The target was an EF-hand domain-containing protein from a Gammaproteobacteria bacterium.

Target sequence: MKKLDPDRIASIRENFDFFDEDHNAHIDLEEFTKLLKVIAPRSTDQEAKVGFELIDADSNGYIDFDEFIIWWESCWWEFVADDND

Starting binder: SRRRAFLRRANNLRGELLLLFARAAKRLGKEEYREEINRLAERLREIMKRDARSGRVSREGRRTLEEMIELAAKISPEAARRSRRLIDRFLAQ

Predicted structure:
């Protein structure tokens, strides 16, 4: 069983909650697009849509916290063209 | 590889700093710093791409990280403290 550092989990939660504007424990495409504009200012709406669809594994139109953690702990920048080499 | 591992760490640090700054600036009504934040983060990205070749943070990289802390201090003392903690952890690895 893998364990994440509690401080890291709390930091990721802060970031998730900041963009979860209605606090329903989900991030929708609009909120995700805003997040990408912060961490990847040169990202496009199309790149956000593609990245969102990859993270939203069950295609229910929302990213939950578990999906967000997996994405954040991987190489998230590979899903956007901000540093595309 | 060493290059890829470095870039992962560097990009995660940059993302964490950008989110920290965005949260602090919005809560305190200091969104006028947005363009300066983006310019400095872009400079950091370019420097870290070069530093990835050796896997070590260059002198220019360290100076840019200090500039990030100075920028955070313009937003709030708390933002500066959090930025230094993130940067110190990154440099210790």
């Amino acid at each position: 069983m893998k364990k994440l550092d509690p401080d890291r989990i709390a930091s990721i939660r802060e970031n998730f909650d900041f963009f979860d504007e209605d606090h329903n424990a989900h991030i929708d495409l609009e909120e995700f697009t805003k997040l990408l504009k912060v961490i990847a200012p040169r990202s496009t709406d199309q790149e956000a849509k593609v990245g969102f669809e990859l993270i939203d594994a069950d295609s229910n139109g929302y990213i939950d916290f578990d999906e967000f953690i997996i994405w954040w702990e991987s190489c998230w920048w590979e899903f956007v063209a901000d540093d595309n080499d | 590889s060493r290059r890829r591992a470095f870039l992962r760490r560097a990009n995660n640090l940059r993302g964490e700093l950008l989110l920290l700054f965005a949260r602090a600036a919005k809560r305190l009504g200091k969104e006028e710093y947005r363009e300066e934040i983006n310019r400095l983060a872009e400079r950091l990205r370019e420097i870290m791409k070069r530093d990835a070749r050796s896997g070590r943070v260059s002198r220019e990289g360290r100076r840019t990280l200090e500039e990030m802390i100075e920028l955070a201090a313009k937003i709030s003392p708390e933002a500066a403290r959090r930025s230094r903690r993130l940067i110190d952890r990154f440099l210790a690895q």

All structures, and all verdicts on whether an edit strengthened, weakened or preserved binding, were computed rather than measured.

The first candidate combined L18K and K49V and was predicted to impair binding severely relative to the starting design, which served as the reference. Binder Leu18, in helix 1, had rested against target Val38 and Ile39, while Lys49, in helix 2, had formed salt bridges with target Asp83 and Asp85. The candidate could not be placed reliably on the target. Either a charge on a hydrophobic patch or the lost salt bridges could have been responsible.

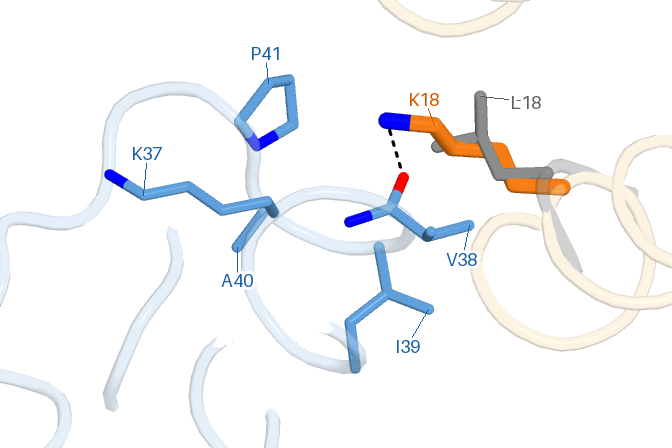
L18K is shown near target Val38, Ile39 and Pro41, with the old side chain gray, the new one orange and the target's residues blue. Here and below, any dashes link polar atoms that lie close in one sampled model; the discussion ignores those that don't recur across predictions.

E16R, on its own, was predicted to impair binding greatly. Binder Glu16, in helix 1, had hydrogen-bonded to target Ser11 and Trp72 and lain against the tryptophan. With arginine, no dependable binding arrangement emerged. The site probably suited a compact hydrogen-bond acceptor better than a long, positively charged donor.

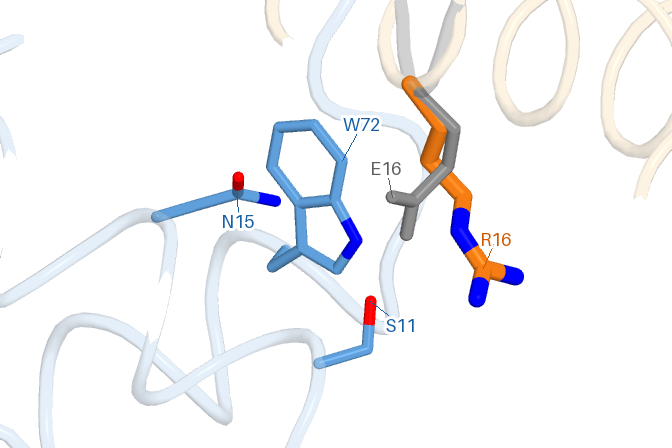
E16R is overlaid on the earlier design's pose, beside target Ser11, Asn15 and Trp72.

The conservative edit R23K was predicted to impair binding. Like the arginine before it, binder Lys23 in helix 1 formed a salt bridge with target Glu14, hydrogen-bonded to Asn15 and touched Phe18, but it no longer lay closely against Glu14. Charge alone seemed insufficient, and arginine's broad, flat end may have fitted this surface better.

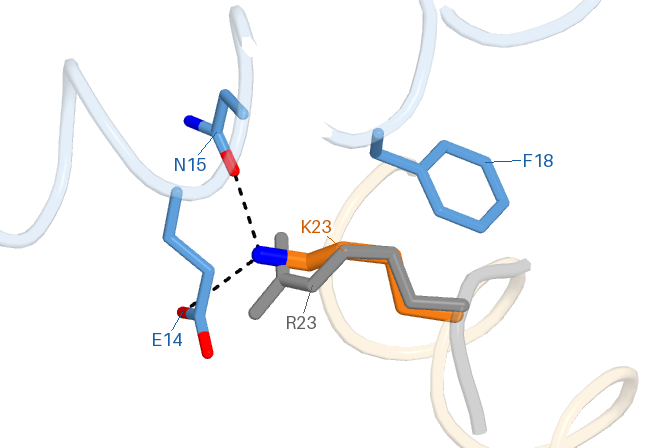
R23K is shown with target Glu14, Asn15 and Phe18.

Pairing R8L with E16N was predicted to impair binding sharply. Binder Arg8, in helix 1, had leaned on target Cys75, and Glu16 had engaged target Ser11 and Trp72. The new complex was too uncertain to interpret. The result fitted a need for glutamate's reach or charge at position 16, although the leucine could also have contributed.

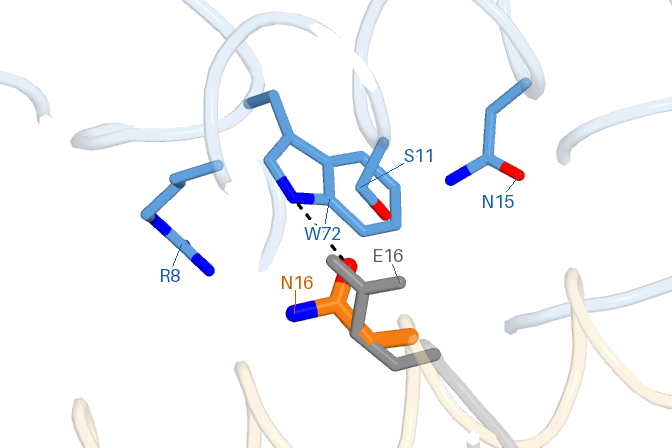
E16N is shown with target Arg8, Ser11, Asn15 and Trp72.

R82N was predicted to leave binding essentially unchanged. Binder Arg82, in helix 4, had made a salt bridge with target Glu14, whereas asparagine found no lasting partner. The link from binder Lys49 to target Asp83 also disappeared. Neither salt bridge appeared essential, and the starting design remained the reference.

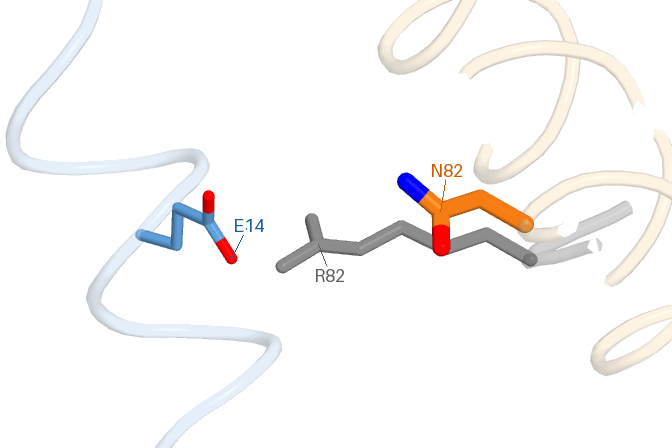
R82N is shown with target Glu14.

Together, N11Y and G15A were predicted to improve binding. In helix 1, binder Asn11 had touched target Trp77; the tyrosine instead spread over Cys75, Glu78 and Phe79 and hydrogen-bonded to Asp82. Binder Gly15 had only grazed target Ile39, Trp72 and Trp76, while alanine settled against Trp72. Binder Arg14 also gained a salt bridge with target Glu78, though those to Asp83 were lost. The larger ring, the added methyl group and alanine's preference for helices could all have helped. This candidate became the reference.

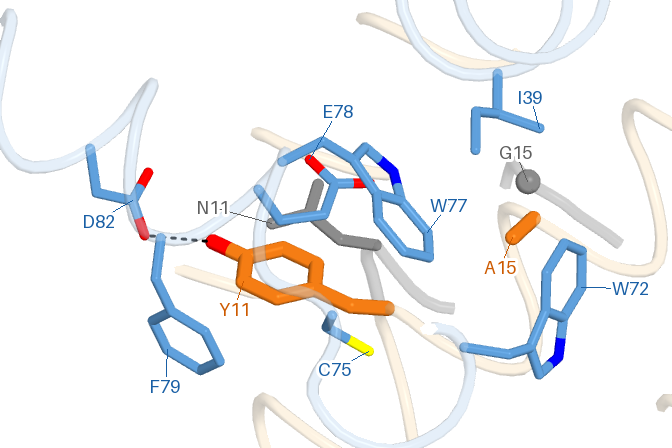
N11Y and G15A are shown with target Ile39, Trp72, Cys75, Trp77, Glu78, Phe79 and Asp82.

A candidate with N12M and L18G was predicted to impair binding heavily. Binder Asn12, in helix 1, had hydrogen-bonded to target Arg8 and the backbone of Trp72. Methionine exchanged these bonds for nonpolar contact with Trp72, Trp76 and Trp77. At binder position 18, glycine gave up leucine's hold on target Ile39 and merely brushed Val38. The binder shifted, drawing its Tyr11 away from target Cys75 and Phe79. Both the missing hydrogen bonds and the stripped hydrophobic side chain were plausible causes.

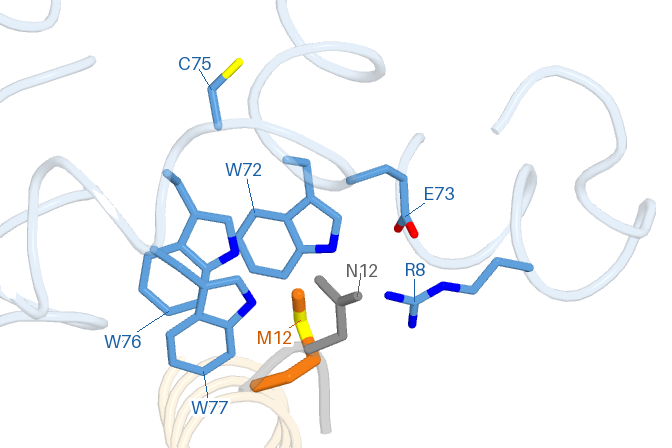
N12M is shown with target Arg8, Trp72, Trp76 and Trp77.

N12H was predicted to improve binding. Binder His12 kept the hydrogen bond to the backbone of target Trp72, let go of target Arg8, and laid its ring against Trp72 and Trp77. The binder moved, bringing its own Arg8 and Tyr11 onto target Trp77 while Tyr11 left Cys75 and Glu78. Histidine probably suited the site because it offered a polar bond and an aromatic surface at once. The edit was carried into the new reference.

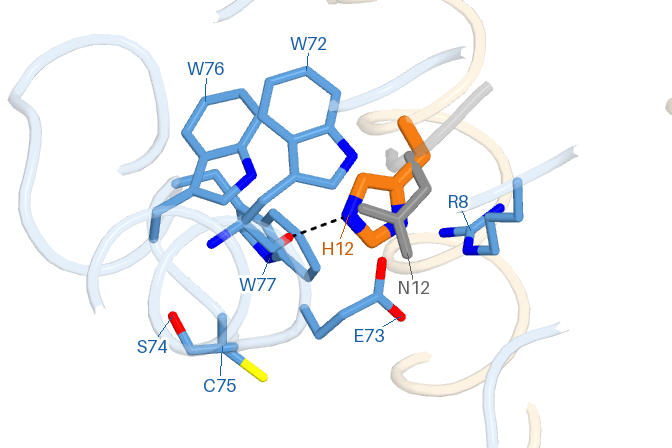
N12H is shown with target Arg8, Trp72, Glu73 and Trp77.

The combination of N38I and R82H was predicted to impair binding. Binder Ile38, in helix 2, touched target Pro41 just as asparagine had, and His82 did not maintain the salt bridge to target Glu14. Elsewhere, binder His12 lost touch with target Trp77. Since removing the Arg82 bridge had been tolerated earlier, the contacts gave no clear explanation.

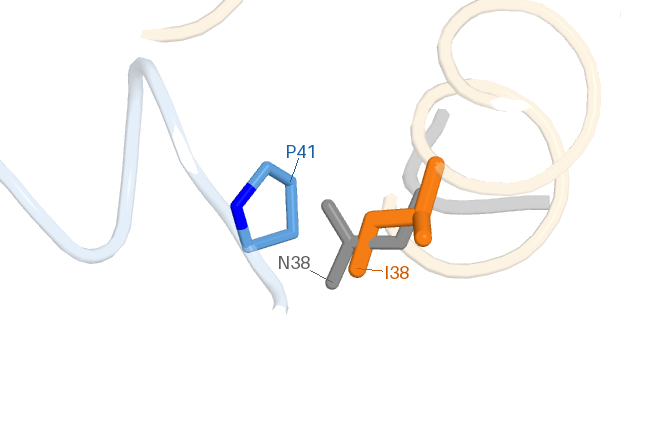
N38I is shown with target Pro41.

For R8F alone, the prediction was that binding would be strongly impaired. In this reference, binder Arg8 formed a salt bridge and a backbone hydrogen bond with target Glu73 and rested on Trp77, despite lying near the like-charged target Arg8. Phenylalanine could make neither polar bond, and no trustworthy placement was found. This particular arrangement may have depended on the arginine's grip.

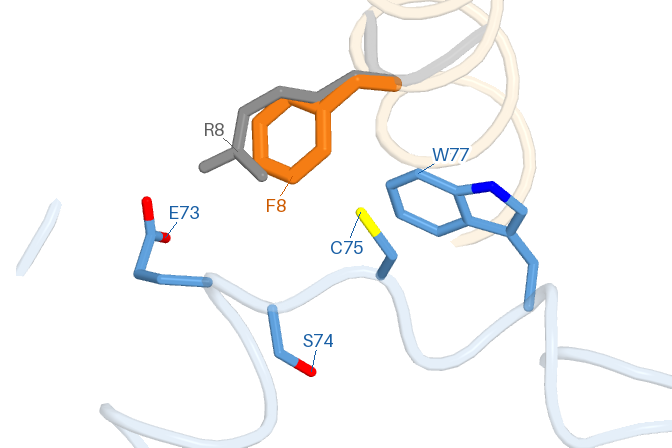
R8F is overlaid on the earlier design's pose, beside target Glu73, Ser74, Cys75 and Trp77.

R23H with R45N was predicted to impair binding substantially. Binder His23 still touched target Phe18 but lost arginine's salt bridge to Glu14 and hydrogen bond to Asn15. In helix 2, binder Arg45 had hydrogen-bonded to the backbone of target Asp82, while sitting near the like-charged Arg42; asparagine made no persistent contact. The binder slid, and its Arg8 and Tyr11 left target Trp77. The shorter side chains probably could not reach the old polar partners, though their separate costs were unknown.

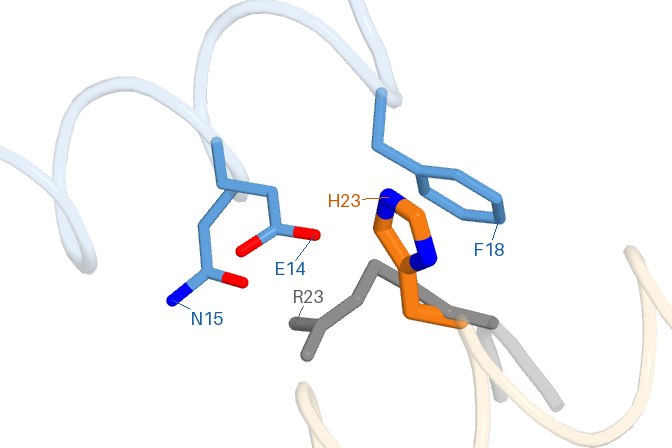
R23H is shown with target Glu14, Asn15 and Phe18.

Introducing E16K and L18F was predicted to impair binding drastically. Binder Leu18 had nestled against target Val38, Ile39 and Pro41, while Glu16 by then only skimmed target Arg8, Ser11 and Trp72. The candidate had no reliable bound structure. Lysine might have been repelled by target Arg8, consistent with the E16R result, or phenylalanine might have crowded the leucine's site.

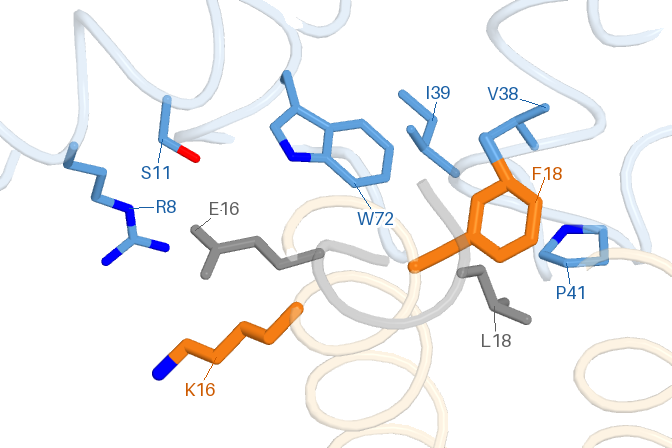
L18F and E16K are shown with target Arg8, Ser11, Val38, Ile39, Pro41 and Trp72.

A22F and E46D together were predicted to improve binding. Binder Ala22, in helix 1, had reached only target Val38, whereas phenylalanine also met target Phe18 and Phe19. Position 46, in the binder's helix 2, had no stable target contact with either acid. Binder His12 traded target Trp77 for Arg8 and Glu73, and Lys49 gained a salt bridge with target Asp82. Filling the aromatic patch was the likelier source of the gain, although the edits were not separated. Both entered the reference.

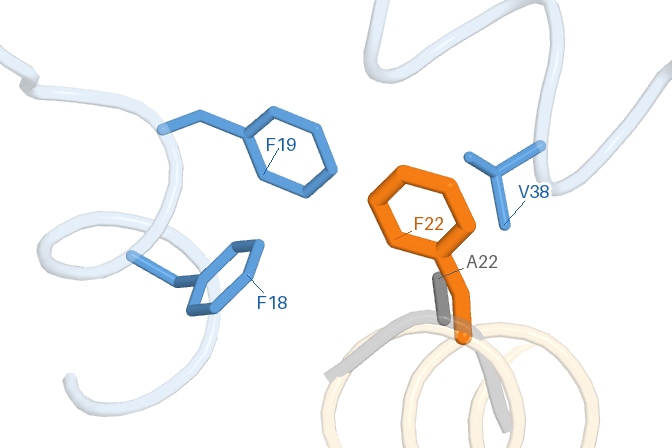
A22F is shown with target Phe18, Phe19 and Val38.

Enlarging that ring with F22W was predicted to impair binding. Binder Trp22 retained contact with target Val38 but lost Phe18 and Phe19. The bulkier indole apparently could not sit where the phenyl ring had, so extra size brought less contact with this patch.

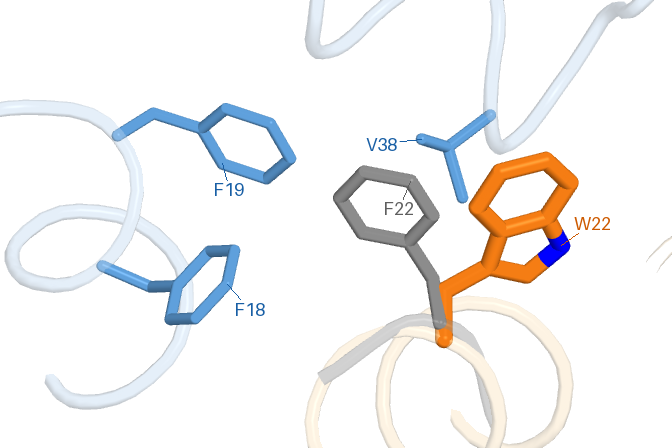
F22W is shown with target Phe18, Phe19 and Val38.

Y11K was also predicted to impair binding. Binder Tyr11 had covered target Glu78 and Phe79, while lysine touched Trp77 and formed no salt bridge with the nearby acids. Binder Arg45 and Lys49 lost their bridges to target Asp82 as well. This suggested that a broad ring mattered more here than a complementary charge.

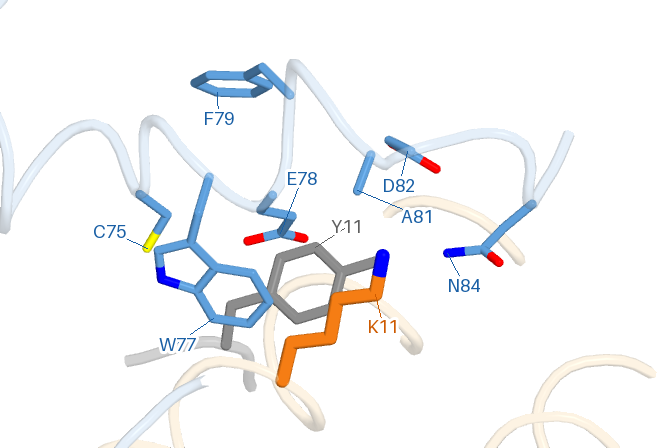
Y11K is shown with target Trp77, Glu78, Phe79 and Asp82.

With F22Q, binding was predicted to be greatly impaired. Binder Gln22 still reached target Phe18 and Val38 but not Phe19, and it put a polar amide on a hydrophobic surface. Along with the tryptophan result, this suggested that the site needed both nonpolar character and the right shape.

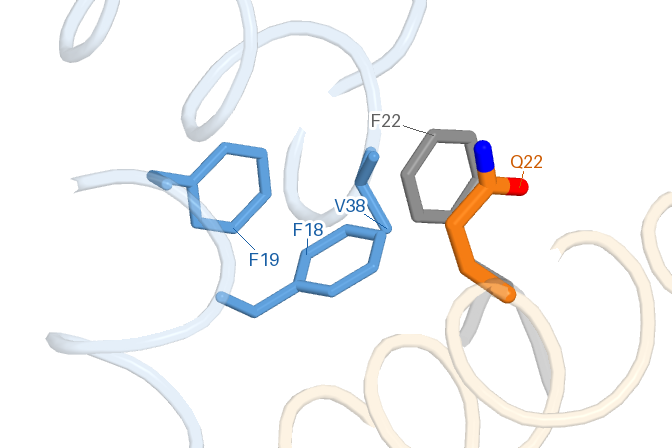
F22Q is shown with target Phe18, Phe19 and Val38.

R8F, this time accompanied by G55A, was predicted to improve binding. In this reference, binder Arg8 had only a hydrogen bond to the backbone of target Glu73. Phenylalanine instead lay against Ser74, Cys75 and Phe79, while binder Tyr11 regained target Cys75 and His12 regained Trp77. Binder position 55, in a loop, had no sustained target contact before or after. The contrast with the earlier R8F candidate might have reflected an arginine with less to lose, added support from binder Phe22, or an effect of alanine on the loop. Both edits were kept in the reference.

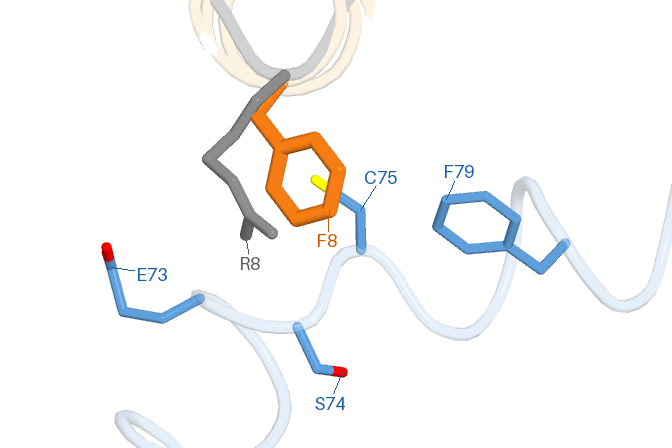
R8F is shown with target Glu73, Ser74, Cys75 and Phe79.

F8H combined with L19F was predicted to impair binding markedly. Binder His8 hydrogen-bonded to the backbone of target Glu73 and kept Cys75, but lost Ser74 and Phe79. Binder Leu19, in helix 1, had sat among target Asn15, Phe19, Val38, Ile39 and Trp72; phenylalanine kept these neighbours and added Leu35. Crowding in that pocket or reduced nonpolar contact at position 8 could have outweighed the additions.

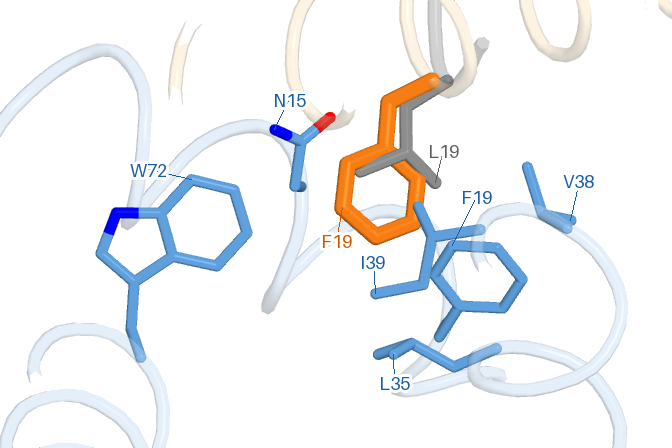
L19F is shown with target Asn15, Phe19, Leu35, Val38, Ile39 and Trp72.

The best design carried R8F, N11Y, N12H, G15A, A22F, E46D and G55A. It was predicted to bind far better than the starting design, with a confidently modelled interface.

Final binder: SRRRAFLFRAYHLRAELLLLFFRAAKRLGKEEYREEINRLAERLRDIMKRDARSARVSREGRRTLEEMIELAAKISPEAARRSRRLIDRFLAQ

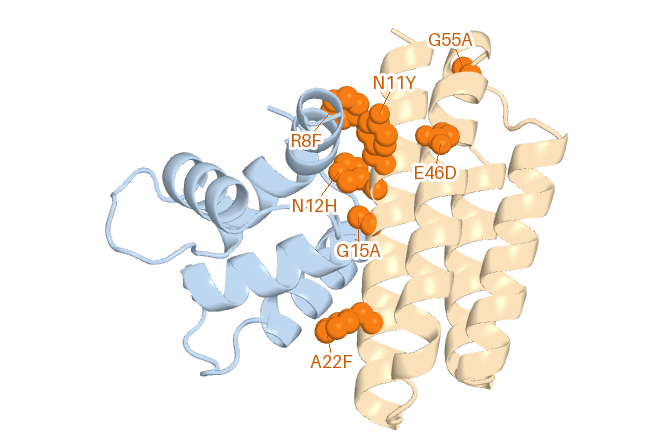
The whole final complex is shown with the target pale blue, the binder pale orange and the side chains that differ from the start as orange spheres.

Overall, the predictions favored an interface carried by the binder's helix 1. Its hydrophobic centre had Ala15, Leu18, Leu19 and Phe22 covering the surface formed by target Phe18, Phe19, Val38, Ile39 and Trp72. Toward the binder's N terminus, rings were favored: Tyr11 against target Cys75 and Glu78, His12 bonded to the backbone of target Trp72 and, in the later background only, Phe8 against target Cys75 and Phe79. The preferred polar anchors were binder Glu16, facing target Ser11 and Trp72, and binder Arg23, facing target Glu14 and Asn15. Helix 2 added salt bridges from Glu42 to target Arg42 and from Arg45 and Lys49 to the target's acidic tail, though none was tested alone. Binder Arg82 appeared dispensable.

The predictions argued against a positive charge at binder position 16, lysine at 11 or 23, and tryptophan or glutamine at 22. They also favored leaving Leu18 and Leu19 in place, although those positions were only ever changed alongside another edit.